Biochemist: The target is a bacterial DUF2147 domain-containing protein, with this sequence: MKRKLLMIVLGLMAIPALAQNTPVGLWRGFDEKTGEPKFDVRIAEAGGVLNGKVEKRLTPGVKPDEVCTECPDDRKDKPRLGLEIIRGAKKSPDGDVWEGGKILDPDNGKSYSLKMTPIEGGKKMEVRGSIGPFGRTQTWVRQQ

The starting design is a 71-residue minibinder: QPEPFDNETFYATVEERFDELRAAGLSEMEVEEFAMDMIMKGEEWKEQGLDMETVRRLVAEEIKEFIRENQ

In silico complex, binder last:
């Protein structure tokens, strides 16, 4: 008994244009002193809130079972792999900037006010951590 | 009369030392790192009730150590 297969020839599933101009995705950060790859962070959205977890640790010699001894809250002594380092970012009503959240440095357990700005059509992202009037901006590179 | 801790005075105190870091050959990235480290330490010093004379001395000590660590 032959069932006729409905052949749906085509559609290139176009990646939606919105996926390019968003912090949602997989991002590579770099060691600021050496320029070498340091980590991959996956940023995801739920209910208009963006959070980010370390998906890969790329620094040579990192131990796969290393924990965040300096982390505050529910992250204390959790594995550094899978650690949620970005919390609570929301899209600004004023433009393509995500802010209002925090970024955690797992090396010292300190959190900074976060601003994320996709640039170059979403191929890169400026990630600014700040406290008081001072801050530092890194550029992360989209992997996915 | 001790000068009480004041955020704006403290930020200016930290900022006054940026050229010293640059003269020691540190990058703008390292200057920014120093500044952020000082803001976090300043919260601790404020909670301890330290006056601005003491805080300026502590900043001077911190900058020497930071230069030493980053050379």

Where on the target does it sit?

Structural biologist: On a patch of strands and loops. The target's strands supply Tyr112, Ile131, Phe134 and Gly135, along with the charged Lys110 and Arg136, and its loops add Glu32, Lys33 and Pro133. On the binder's first helix, Tyr11 meets target Pro133, while Glu15 and Phe18 lie against target Phe134. The second helix contributes Met29, Ala35, Met36, Ile39 and Met40, and Asn70 on the third hydrogen-bonds to target Lys33. All the structures and binding outcomes here are predicted, not measured.

Biochemist: With that design as the template, should the binder edit Val14Lys go into affinity maturation?

Structural biologist: No, it is predicted to undermine binding. Val14, on the first helix, only grazes target Phe134, and the lysine mutant cannot be placed reliably on the target. A charge may be unwelcome so close to that hydrophobic ring.

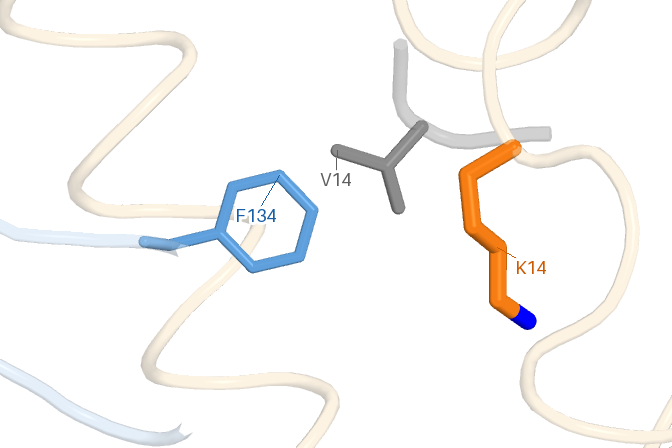
Val14Lys beside target Phe134, with the old side chain in gray, the new one in orange and the target's residues in blue. Here and below, any dashes link polar atoms that lie close in one sampled model; the discussion ignores those that don't recur across predictions.

Biochemist: Is Met40Phe likely to hurt the interaction?

Structural biologist: No, it is expected to help, and this mutant becomes the template. Phenylalanine touches the same target residues as methionine: Lys110, Tyr112 and Ile131. Binder Val14 also settles against target Phe134. A flat, rigid ring probably covers this patch better than a flexible chain.

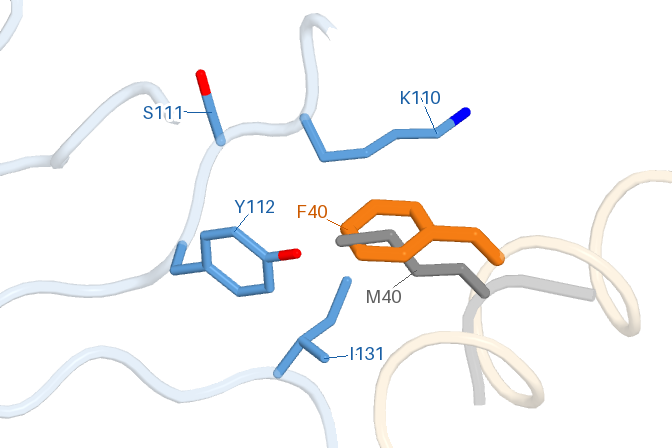
Met40Phe with target Lys110, Tyr112 and Ile131.

Biochemist: How would Met36Arg change the interaction?

Structural biologist: It would weaken it greatly, by prediction. Met36 lies at the center of the interface, spanning target Tyr112, Ile131, Phe134, Gly135 and Arg136. With arginine, no dependable complex emerges, plausibly because a positive charge would be buried among hydrophobic groups and beside the target's own arginine.

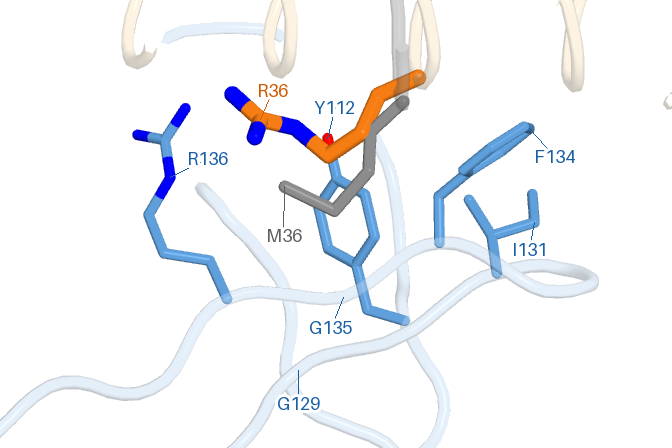
Met36Arg with target Tyr112, Ile131, Phe134 and Arg136.

Biochemist: Does Phe40Leu belong in the maturation round?

Structural biologist: No, modelled binding falls. Leucine still reaches target Lys110 and Ile131 but misses Tyr112, and binder Met36 loses its contact with target Ile131. Being hydrophobic is apparently not enough to match the ring, so Phe40 stays.

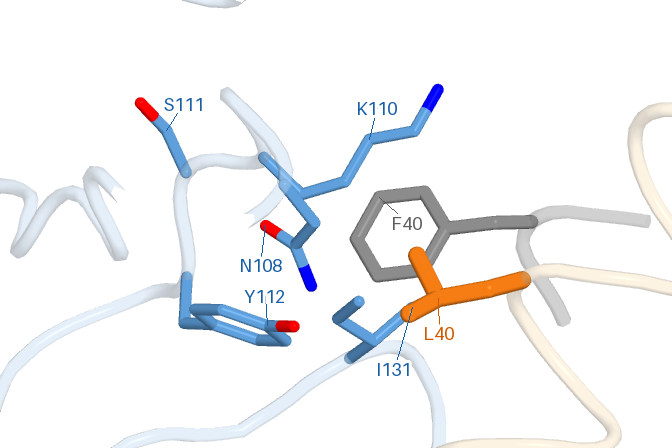
Phe40Leu with target Lys110, Tyr112 and Ile131.

Biochemist: Would Met29Glu/Met36Glu harm binding?

Structural biologist: Yes, the predicted harm is severe. Met29 rests against target Glu32 and Lys33, and Met36 covers the central patch, but the double mutant finds no convincing placement. One carboxylate might repel target Glu32 while the other is stripped of water, though their effects cannot be separated.

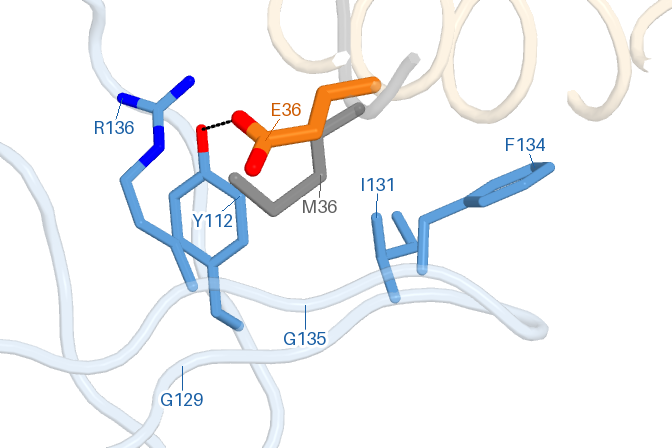
The Met36Glu edit with target Tyr112, Ile131, Phe134 and Arg136.

Biochemist: What would Glu33Lys/Phe40Val do to the interaction?

Structural biologist: It is computed to weaken it sharply, leaving no trustworthy bound arrangement. Binder Glu33 just brushes target Arg136, which a lysine could repel. Valine is probably too short to replace the ring against target Lys110, Tyr112 and Ile131. Either edit, or both, could be responsible.

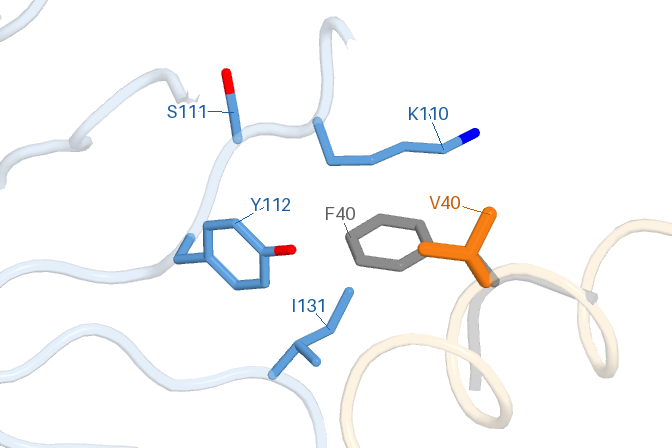
The Phe40Val edit, laid onto the template's pose, with target Lys110, Tyr112 and Ile131.

Biochemist: Should Phe40Gly go forward?

Structural biologist: No, predicted binding drops steeply, and the binder's position becomes uncertain. Glycine leaves no side chain to meet target Lys110, Tyr112 and Ile131. It also tends to destabilize helices, which may add to the loss.

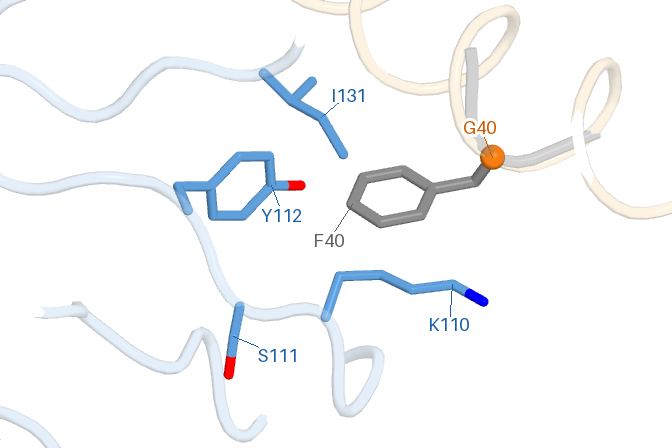
Phe40Gly, superimposed on the template's pose, with target Lys110, Tyr112 and Ile131.

Biochemist: Is Ala35Asp likely to hurt?

Structural biologist: Yes, it is expected to hurt badly. Ala35 puts its methyl group against target Phe134, and the aspartate mutant has no reliable docked structure. A larger, charged group presumably fits poorly in that close, nonpolar contact.

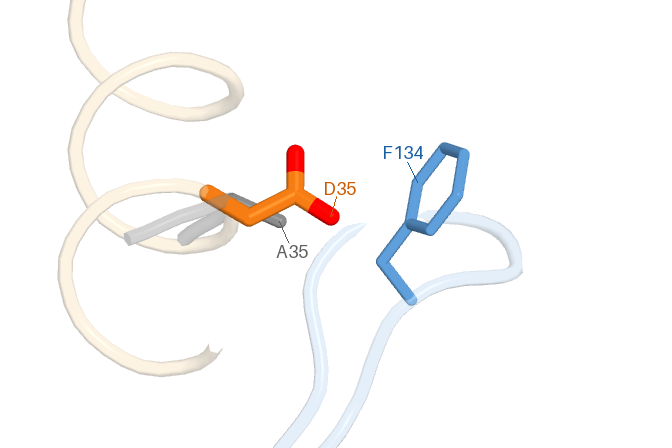
Ala35Asp beside target Phe134.

Biochemist: How would Glu30Gln affect binding?

Structural biologist: It would weaken it, according to the prediction. Position 30 is on the second helix, and neither glutamate nor glutamine keeps a consistent contact with the target. The contacts don't explain this result.

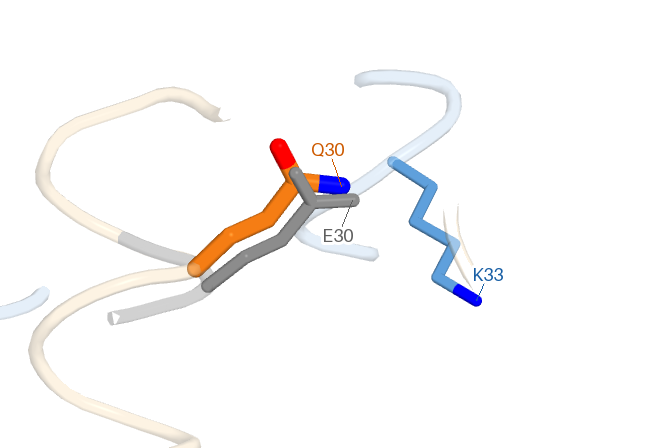
Glu30Gln with target Lys33.

Biochemist: Should Ile39Val go into the maturation round?

Structural biologist: Yes, it gives a large predicted boost and joins Phe40 in the template. Valine keeps isoleucine's contacts with target Ile131 and Phe134, and binder Tyr11 now reaches that same Phe134. Removing one carbon may let the helices close more snugly around the target's ring.

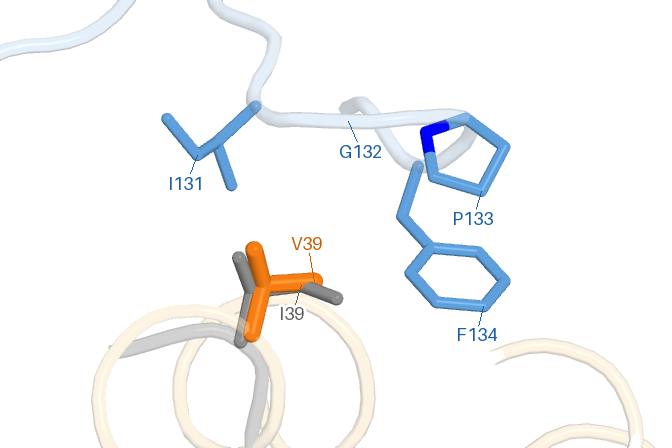
Ile39Val with target Ile131, Pro133 and Phe134.

Biochemist: Would Met36Val damage the interaction?

Structural biologist: Yes, heavily, in the model. Valine retains target Tyr112 and Ile131 but loses Phe134, Gly135 and Arg136. A short, branched side chain seems unable to stretch across the site, even though it is hydrophobic.

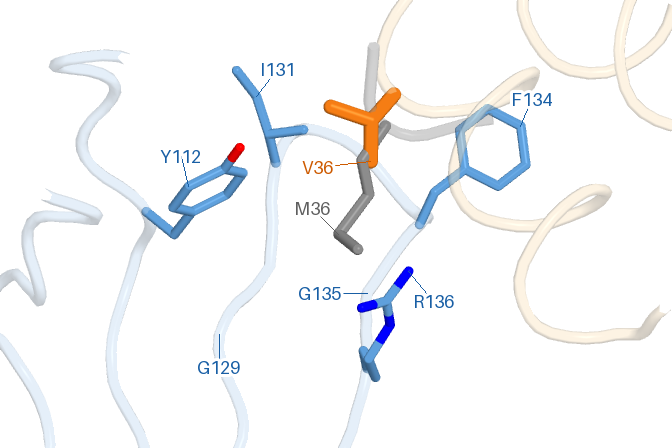
Met36Val with target Tyr112, Ile131, Phe134 and Arg136.

Biochemist: And how would Met36Gln change it?

Structural biologist: Predicted binding stays about the same, so the template keeps Met36. Glutamine lies against target Tyr112, Ile131, Phe134 and Arg136, gives up Gly135, and hydrogen-bonds to the target backbone at Gly129 and Phe134. It is neutral and similar to methionine in reach, and those bonds may repay the cost of burying its amide.

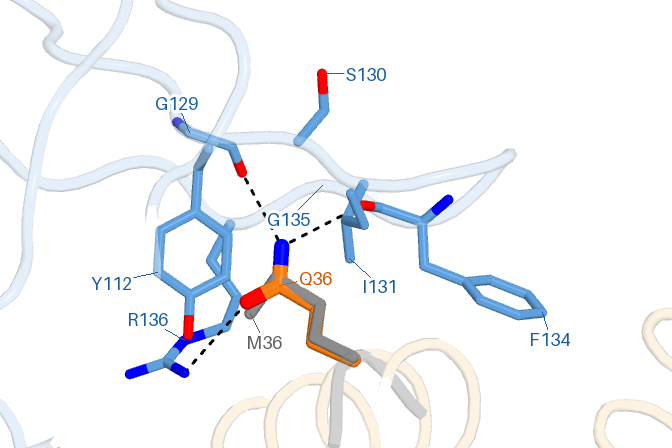
Met36Gln with target Tyr112, Gly129, Ile131, Phe134 and Arg136.

Biochemist: Is Tyr11Glu one to take into maturation?

Structural biologist: No, it strongly undermines computed binding. Tyr11, on the first helix, covers target Pro133 and Phe134, whereas glutamate touches only the proline. An aromatic face likely suits those two rings much better than a carboxylate does.

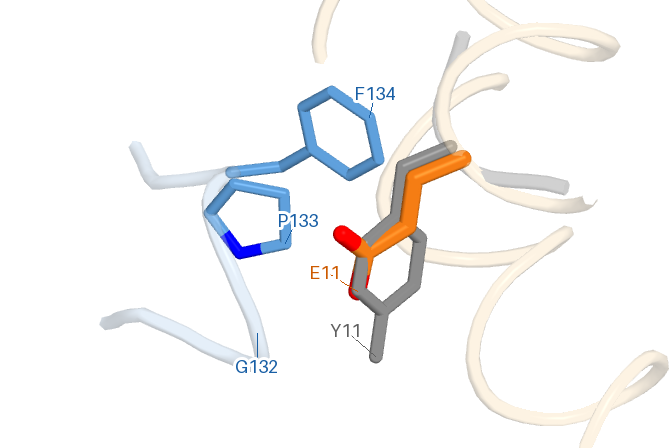
Tyr11Glu with target Gly132, Pro133 and Phe134.

Biochemist: Is Met29His likely to hurt the interaction?

Structural biologist: No, it is expected to stay much the same, and the template is unchanged. Methionine leans on target Glu32 and Lys33. Histidine keeps the Glu32 contact, adds a hydrogen bond there, and exchanges target Lys33 for Arg136. The gains and losses appear to balance.

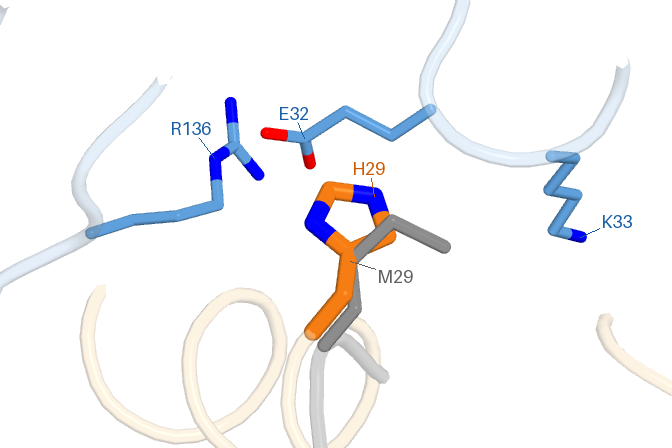
Met29His with target Glu32, Lys33 and Arg136.

Biochemist: How would Met29Phe/Glu33Gln change binding?

Structural biologist: It is predicted to strengthen it, and both edits enter the template. Phe29 keeps target Glu32 and Lys33 and adds Arg136, perhaps lying along the nonpolar stretches of their side chains. Gln33 hydrogen-bonds to target Arg136, which the glutamate only skims. Neither edit appears alone, so the credit goes to the pair.

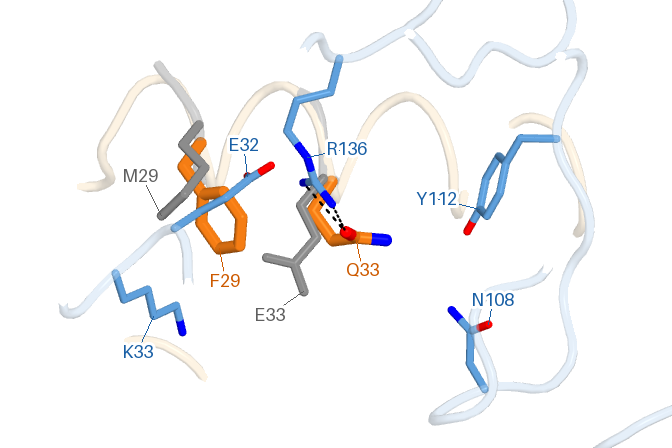
Met29Phe/Glu33Gln with target Glu32, Lys33 and Arg136.

Biochemist: Should Glu30Tyr/Phe40Tyr go into the round?

Structural biologist: It is optional, since modelled binding is about level, and the template stays as it is. Tyr30 turns a glancing contact with target Lys33 into packing and a hydrogen bond. Tyr40 keeps target Lys110 and Ile131, loses Tyr112, and bonds to the backbone of Ser111. The extra hydrogen bonds bring no evident net gain, although one edit could be masking the other.

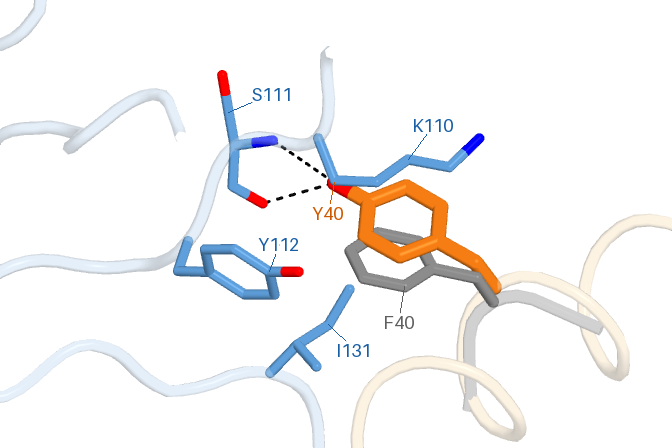
The Phe40Tyr edit with target Lys110, Ser111, Tyr112 and Ile131.

Biochemist: Would Phe29Trp/Met36Lys hurt?

Structural biologist: Yes, the predicted loss is large. Trp29 touches target Glu32 and Lys33 and hydrogen-bonds to the former, but loses Arg136. Lys36 keeps only target Tyr112 and Ile131. Binder Gln33 loses its bond to target Arg136, while binder Glu32 picks up target Gly135. A charge at 36 is a plausible cause, given the arginine mutant, but tryptophan may contribute.

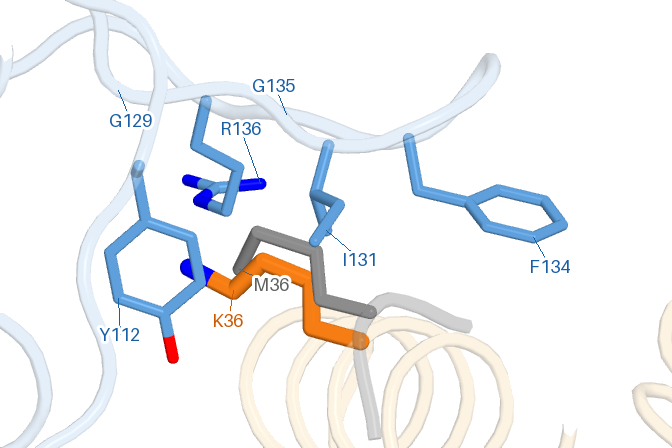
The Met36Lys edit with target Tyr112, Ile131, Phe134 and Arg136.

Biochemist: What would Met36His do to the interaction?

Structural biologist: It would weaken it greatly in the model. Histidine holds target Tyr112, Ile131 and Phe134 but misses Gly135 and Arg136. Target Arg136 loses its hydrogen bond to binder Gln33 and forms a salt bridge with binder Glu32, which apparently doesn't compensate. The stiff ring probably cannot follow methionine's extended path.

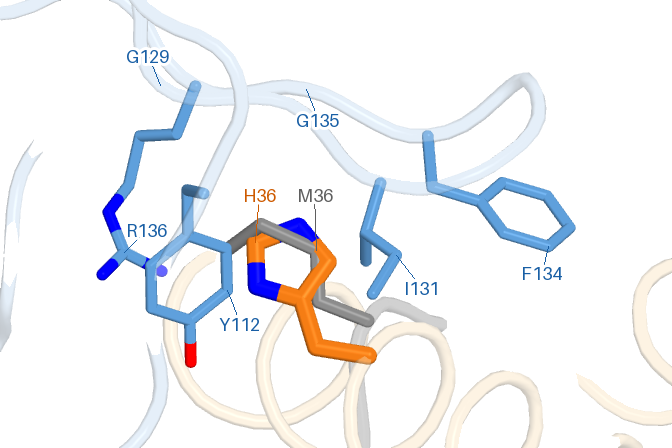
Met36His with target Tyr112, Ile131, Phe134 and Arg136.

Biochemist: Which design comes out best overall?

Structural biologist: The template carrying Met29Phe/Glu33Gln/Ile39Val/Met40Phe. It is predicted to bind far better than the starting design, and its interface is modelled with confidence. Its sequence is: QPEPFDNETFYATVEERFDELRAAGLSEFEVEQFAMDMVFKGEEWKEQGLDMETVRRLVAEEIKEFIRENQ

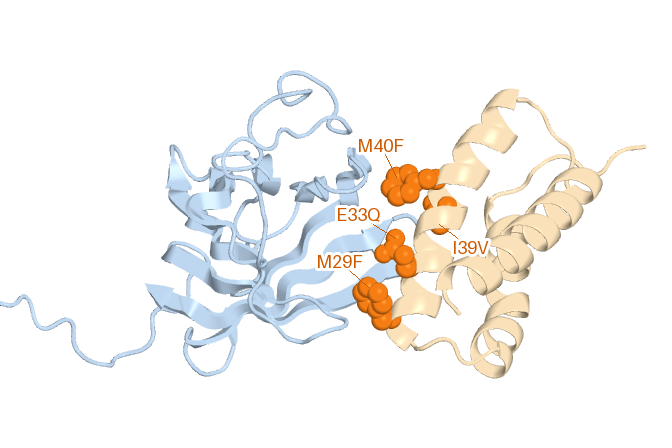
The whole final complex, with the target in pale blue, the binder in pale orange and the side chains that differ from the start as orange spheres.

Biochemist: So what does this target want from a binder?

Structural biologist: The predictions favor a close, largely nonpolar cradle for target Phe134, built from binder Tyr11, Val14, Glu15, Phe18, Ala35, Met36 and Val39. Within it they favor an aromatic ring at 11 and compact hydrophobic residues at 14, 35 and 39, with valine well ahead of isoleucine at 39.

At binder position 36 they prefer a long, flexible, uncharged side chain, methionine or glutamine, that reaches from target Tyr112 to Arg136. At 40 they prefer an aromatic ring, with phenylalanine covering target Lys110, Tyr112 and Ile131. At the charged edge of the site, binder Phe29 and Gln33 are favored as a pair, both engaging target Arg136.

They argue against new charges at 11, 14, 35 or 36, against valine or histidine at 36, and against shrinking the side chain at 40. They also give no reason to add hydrogen bonds for their own sake, since several mutants gain them with no rise in predicted affinity.